User: How does a nanobody grip a helical surface where hydrophobic side chains lie among lysines and acidic residues? The target is a chemoreceptor zinc-binding domain-containing protein from Persephonella sp.

Target sequence: MKNENEILNEIDIYISYHLICLNKLIKAFNGKTKPELTDCHSCPFGKKFNELKNINHLSAKIKTFINEIDNIHCDFHHVTYTASKEGLSWEKLEKLNKISDLLVLKLLKLKMIIKNSN

Starting nanobody: QVQLVESGGGLVQAGGSLRLSCAASRRLSDYYAMAWFRQAPGKEREFVAKIIWLTDYTTYGDSVKGRFTISRDKGKNTVYLQMDSLKPEDTAVYYCAAQDLLEVPDSNSPYQYWGQGTQVTVSS

Predicted complex (target, then binder):
Amino acid sequence: MKNENEILNEIDIYISYHLICLNKLIKAFNGKTKPELTDCHSCPFGKKFNELKNINHLSAKIKTFINEIDNIHCDFHHVTYTASKEGLSWEKLEKLNKISDLLVLKLLKLKMIIKNSN
Amino acid sequence: QVQLVESGGGLVQAGGSLRLSCAASRRLSDYYAMAWFRQAPGKEREFVAKIIWLTDYTTYGDSVKGRFTISRDKGKNTVYLQMDSLKPEDTAVYYCAAQDLLEVPDSNSPYQYWGQGTQVTVSS
């Protein structure tokens, strides 16, 4: 069973994984590498983050917030997939940055919610 | 504050189509999600469809996949629910809901704003 400090530390790792993924995508769209197109629950973030839903001592409110983050993360993957098929336009880059900002902000808010529920 | 007003409900024969609209009282930021729920008499409220305002990323309840389509028009601050191949079991009050994705929910529901509902009745 994961304790509070372990969950909070994992959220920091999730933010890091996401930011690294975003950087790889930008490099790929600049012609450096091919983007990784995985299912949102098959990537390293998705697998580990989805396990948080199974932590019994987390409140229904927190689990609802986790589900929202999962939905936003899958939206990020969808934008990435669309960009790989249609090319990265300025509009798609703006959407990618905005959904990424939302994801990071919600992860930081999840940390605050978990910390305050003591 | 966001006020939501549904329209387009009514009586329709099985196999028919209806299009619901939900207008928001002001321009929504990109950090909103809009959704449709429905509630039949004696049943719990059921998720129907959701759309992310920024990306138009959609999700659907299993009972409506392939028959219902959610869409949005940012310029009109409006979300739509196109309902095709309607069945008597689709009879319900349909509710529009909105979520500010930047807010932390106060309750178990992430949706802060709800419309009054519009009745859809599908006759056999």

Reply: It has to cover the hydrophobic patches while giving the polar groups partners or leaving them in water. Every structure and binding effect here is a computer prediction, not a measurement. Numbering runs sequentially along each chain, without an antibody scheme.

User: What do the binder mutations Y31L and L101M do?

Reply: They are predicted to be harmful, so the starting design remains the parent sequence, the best so far on which each trial builds. Binder Tyr31 lies against target Lys98 and Leu102, whereas leucine finds no lasting partner. Binder Met101 keeps the old contacts, but the pose shifts, bringing in binder Tyr32 and breaking earlier polar links to target Lys98, Asn71 and Asp75.

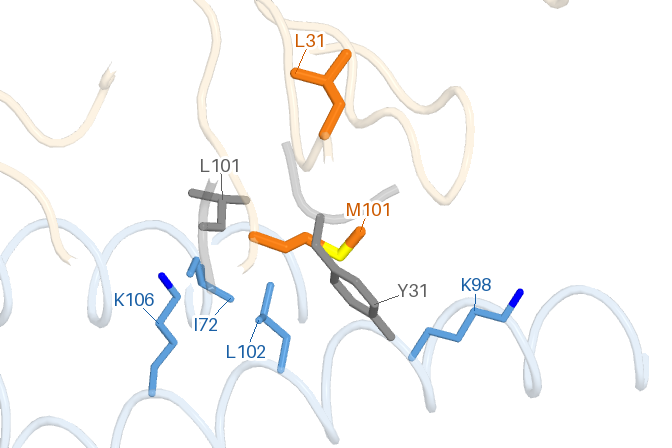
Y31L and L101M, with old side chains gray and new ones orange, beside target Ile72, Lys98, Leu102 and Lys106 in blue. The close-ups each come from a single predicted structure, whose polar contacts are dashed; the description keeps to bonds found in a majority of the models.

User: What about S107G with N108S in CDR3?

Reply: This pair scores above the parent sequence and is carried forward. The binder gives up Ser107's glancing touch on target Lys61 and Asn108's backbone hydrogen bond to target Thr64, so the contacts do not explain the gain.

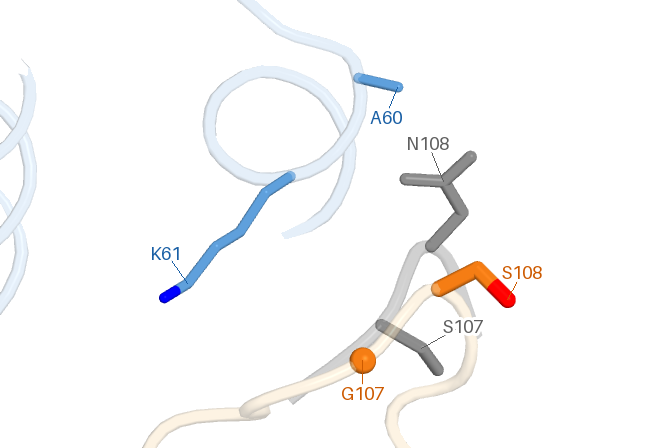
S107G and N108S near target Ala60 and Lys61.

User: And T59D, L101V and L102I?

Reply: The calculation strongly disfavors them, and no reliable pose emerges. In the parent sequence, Thr59 hydrogen-bonds to target Asn71, while the two leucine backbones bond to target Lys106 and Lys109. The added charge or branching near the backbone could disturb these links.

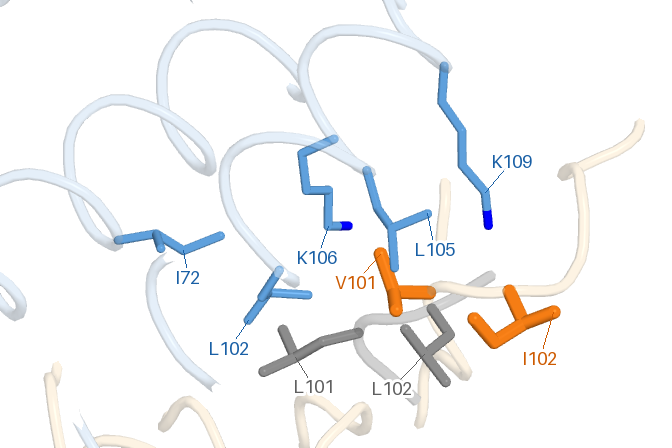
L101V and L102I by target Leu102, Leu105, Lys106 and Lys109.

User: How do I52R and T59N fare in CDR2?

Reply: They score far below the parent sequence. Binder Arg52 forms a salt bridge with target Asp75, which isoleucine only grazes. However, binder Thr55 loses its bond to Asp75, and binder positions 50 and 59 lose theirs to target Asn71, perhaps outweighing the bridge.

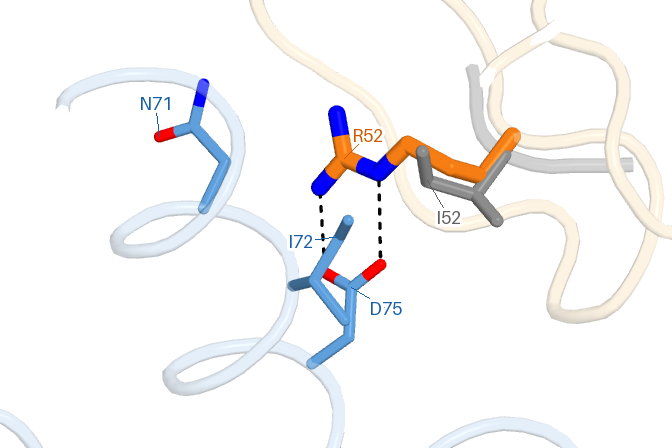
I52R with target Asn71, Ile72 and Asp75.

User: What about I52F, Q99K and Q112H?

Reply: These are predicted to be very harmful, leaving no dependable pose. In the parent sequence, Gln99 hydrogen-bonds to target Glu68, Ile52 brushes the same helix, and Gln112 has no stable partner. Lysine could pair with glutamate, but opposite charges do not guarantee a fit, and any of the three mutations could be at fault.

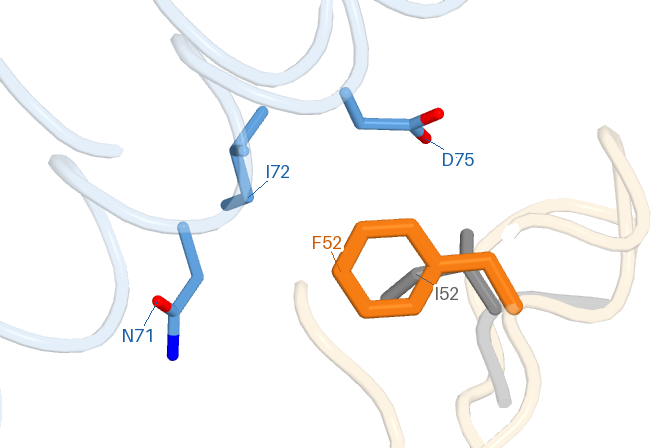
I52F beside target Asn71, Ile72 and Asp75.

User: And L102D with D106W?

Reply: They are heavily disfavored by the calculation, which cannot place the binder with confidence. Beforehand, binder Leu102 bonds through its backbone to target Lys109, and binder Asp106 skims target Lys61. A carboxylate near the target's leucines may be costly, as may tryptophan's bulk.

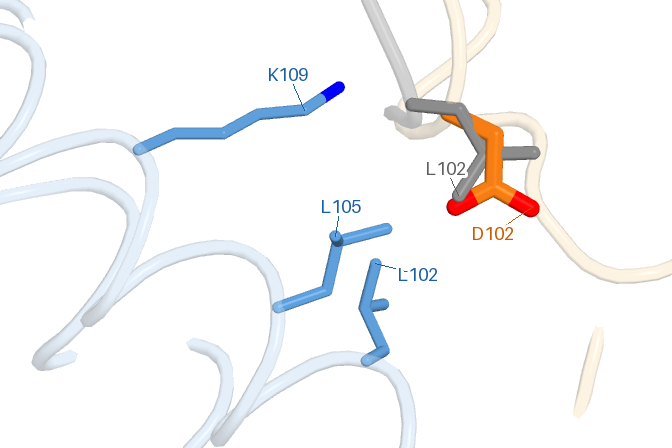
L102D, overlaid on the earlier design's pose, with target Leu102, Leu105 and Lys109.

User: What happens with T55S and L102A?

Reply: This variant is much less likely to bind, by the model. The two positions keep their hydrogen bonds, to target Asp75 and Lys109 respectively, and binder Glu103 adds a backbone bond to target Lys106. But serine lacks threonine's methyl group and its packing against target Asp75 and Val79. The trial cannot separate that loss from the shortening of binder Leu102.

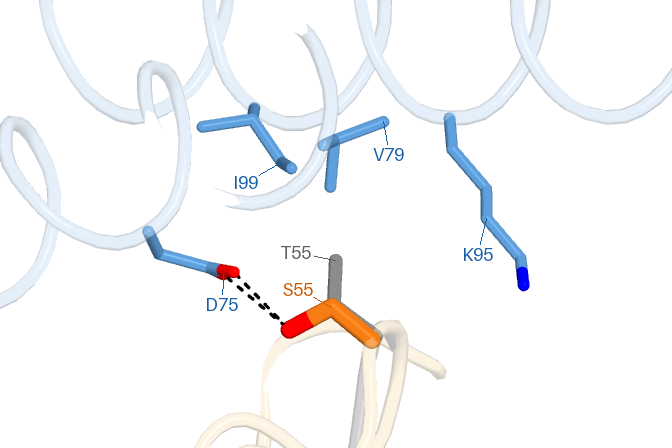
T55S among target Asp75, Val79, Lys95 and Ile99.

User: What if I52R, T55S and T59N come together?

Reply: The trio is favored by the calculation and joins the parent sequence. Binder Arg52 bridges to target Asp75, rests against Ile72 and bonds to Asn71, while binder Ser55 and Asn59 preserve the bonds to Asp75 and Asn71. Only T55S distinguishes this from the I52R and T59N trial, so serine helps in this setting, possibly by leaving arginine room.

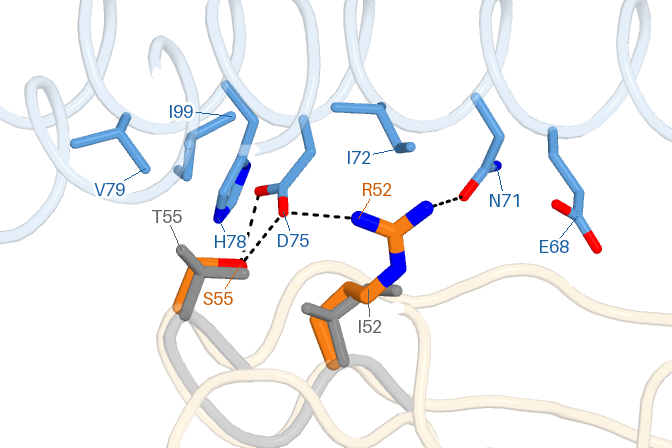
I52R and T55S with target Asn71, Ile72, Asp75 and Val79.

User: How about S55V and Q99K?

Reply: Binding becomes far less likely, by the model, with no trustworthy pose. Valine lacks the hydroxyl that binder Ser55 offers target Asp75, and lysine replaces the glutamine bonded to target Glu68. Either could be responsible.

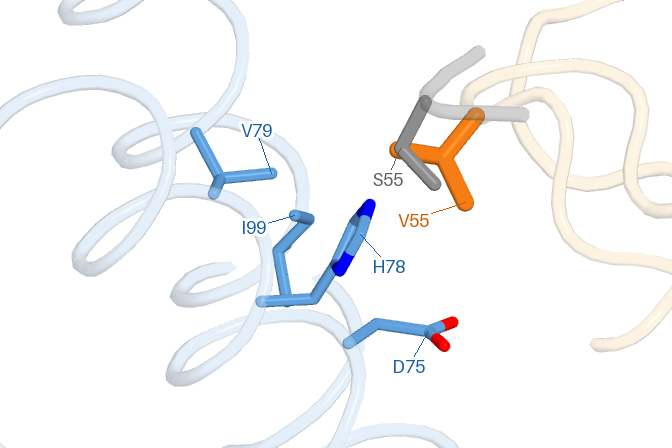
S55V near target Asp75, His78, Val79 and Ile99.

User: What do Y31R and N59Y do?

Reply: They score a long way below the parent sequence. Binder Tyr59 lies against target Asn71 and bonds to its backbone, but binder Arg52 loses its bond to that residue. Binder Arg31 abandons tyrosine's packing on target Lys98 and Leu102; since leucine also loses it, the ring may matter.

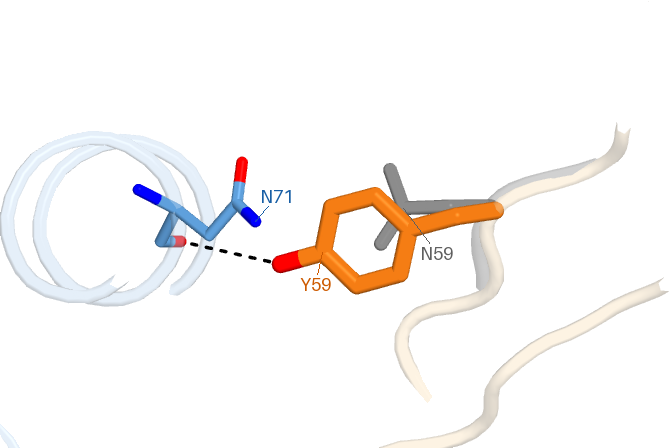
N59Y beside target Asn71.

User: And D30T with K50R?

Reply: These are predicted to be harmless, scoring about level, and the parent sequence stays. Binder Arg50 bonds to target Asn71 as lysine does. Binder Thr30 gives up the salt bridge to target Lys98, suggesting that it is dispensable in this combination.

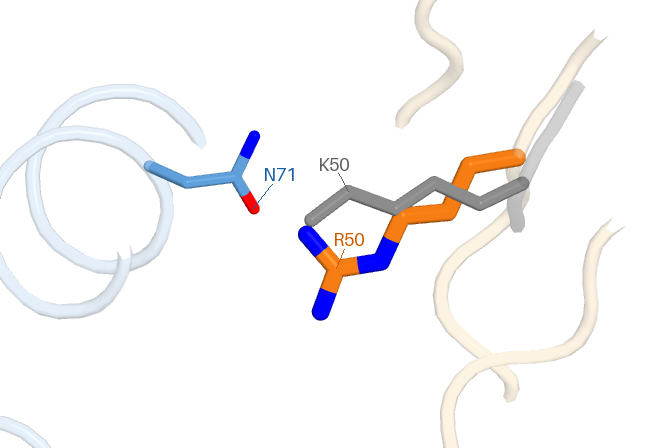
K50R next to target Asn71.

User: What comes of R52Q, Y57N and P105I?

Reply: The set is strongly disfavored by the calculation. Binder Ile105 adds contact with target Glu68, but neutral Gln52 cannot form the salt bridge to target Asp75. Binder Asn57 reaches only target His78, where tyrosine also covers Cys74 and Asp75. Those losses plausibly dominate.

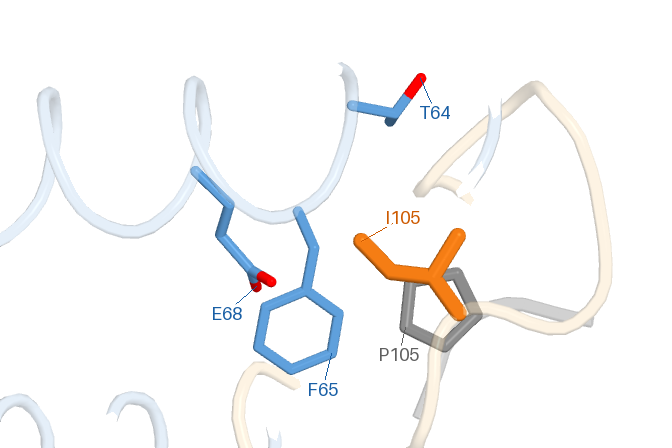
P105I against target Thr64, Phe65 and Glu68.

User: How do L54Y and N59P fare?

Reply: They are predicted to do considerable harm. Binder Tyr54 trades packing on target Lys95 and Lys98 for target Ile99, Leu102 and a bond to Asp75. Meanwhile, binder Pro59 and Arg52 make no hydrogen bond to target Asn71, a possible source of the penalty.

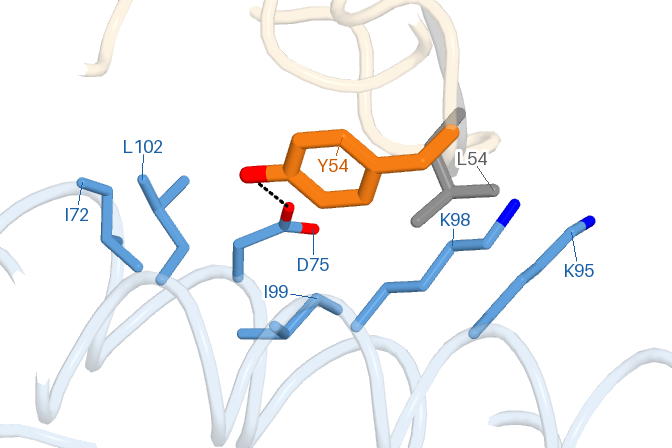
L54Y among target Asp75, Lys95, Lys98, Ile99 and Leu102.

User: What about E103R and S109N?

Reply: This pair is predicted to be helpful and is kept. Binder Arg103 retains the backbone bond to target Lys106, and binder position 109 still has no regular partner. Packing elsewhere gains target Ile113 and Glu68, while some on target Lys98 and Lys109 disappears. The contacts give no clear cause.

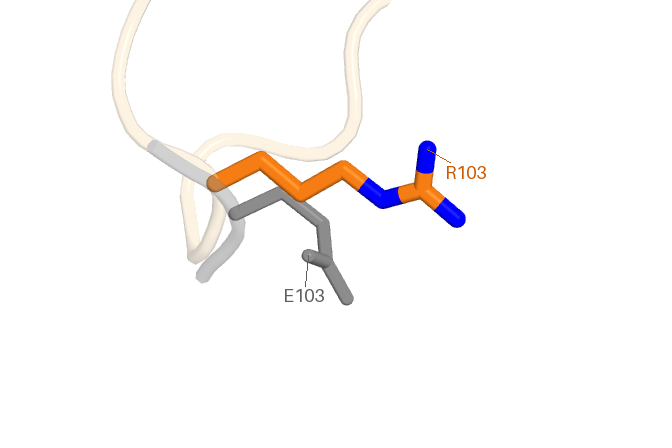
E103R, with no target residue close enough to draw.

User: And R52W with Q99R?

Reply: The variant scores far below the parent sequence. Binder Trp52 covers target Asn71, Ile72 and Asp75 but forfeits the salt bridge. Binder Arg99 gains one with target Glu68, yet sits near target Lys106, where repulsion may offset it.

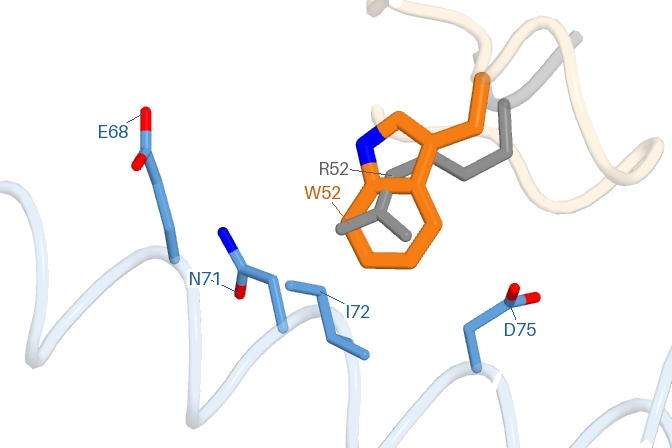
R52W with target Glu68, Asn71, Ile72 and Asp75.

User: What do D30N and L54V do?

Reply: They make binding much less likely, by the model. Binder Asn30 loses the salt bridge to target Lys98, the shorter Val54 misses target Lys95, and CDR3 sheds two backbone bonds. Because the D30T trial tolerates losing that bridge, suspicion falls on valine, though it is not tested alone.

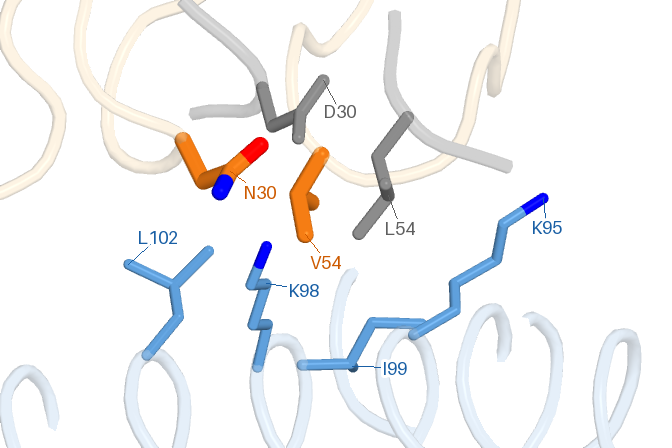
D30N and L54V near target Lys95, Lys98, Ile99 and Leu102.

User: Which design is best overall?

Reply: The one carrying I52R, T55S, T59N, E103R, S107G, N108S and S109N. It scores far above the start, with a confidently predicted interface.

Final nanobody: QVQLVESGGGLVQAGGSLRLSCAASRRLSDYYAMAWFRQAPGKEREFVAKIRWLSDYTNYGDSVKGRFTISRDKGKNTVYLQMDSLKPEDTAVYYCAAQDLLRVPDGSNPYQYWGQGTQVTVSS

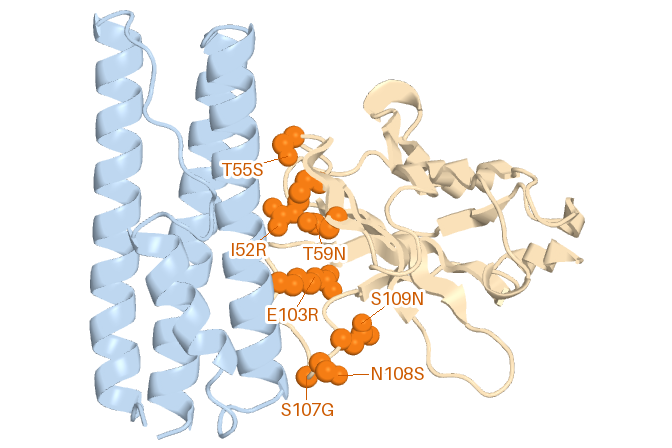
The final complex, with the target pale blue, the binder pale orange and mutated side chains as orange spheres.

User: What does this target want from a binder?

Reply: The predictions favor a polar CDR2 cluster, with Arg52, a small Ser55 and Asn59 together engaging target Asp75 and Asn71. Around it, binder Tyr31, Leu54 and Tyr57 supply aromatic and aliphatic packing. In CDR3, the predictions favor neutral Gln99 facing target Glu68, backbone bonds from binder positions 101 to 103 to target Lys106 and Lys109, and nonpolar Val104 and Pro105 over target Phe65.

They disfavor variants that remove those binder tyrosines, put a positive charge at binder position 99, or replace binder Leu54, Leu101 or Leu102, although each such mutation comes with others. Neighbors are best judged together, since Arg52 is favored here only alongside Ser55.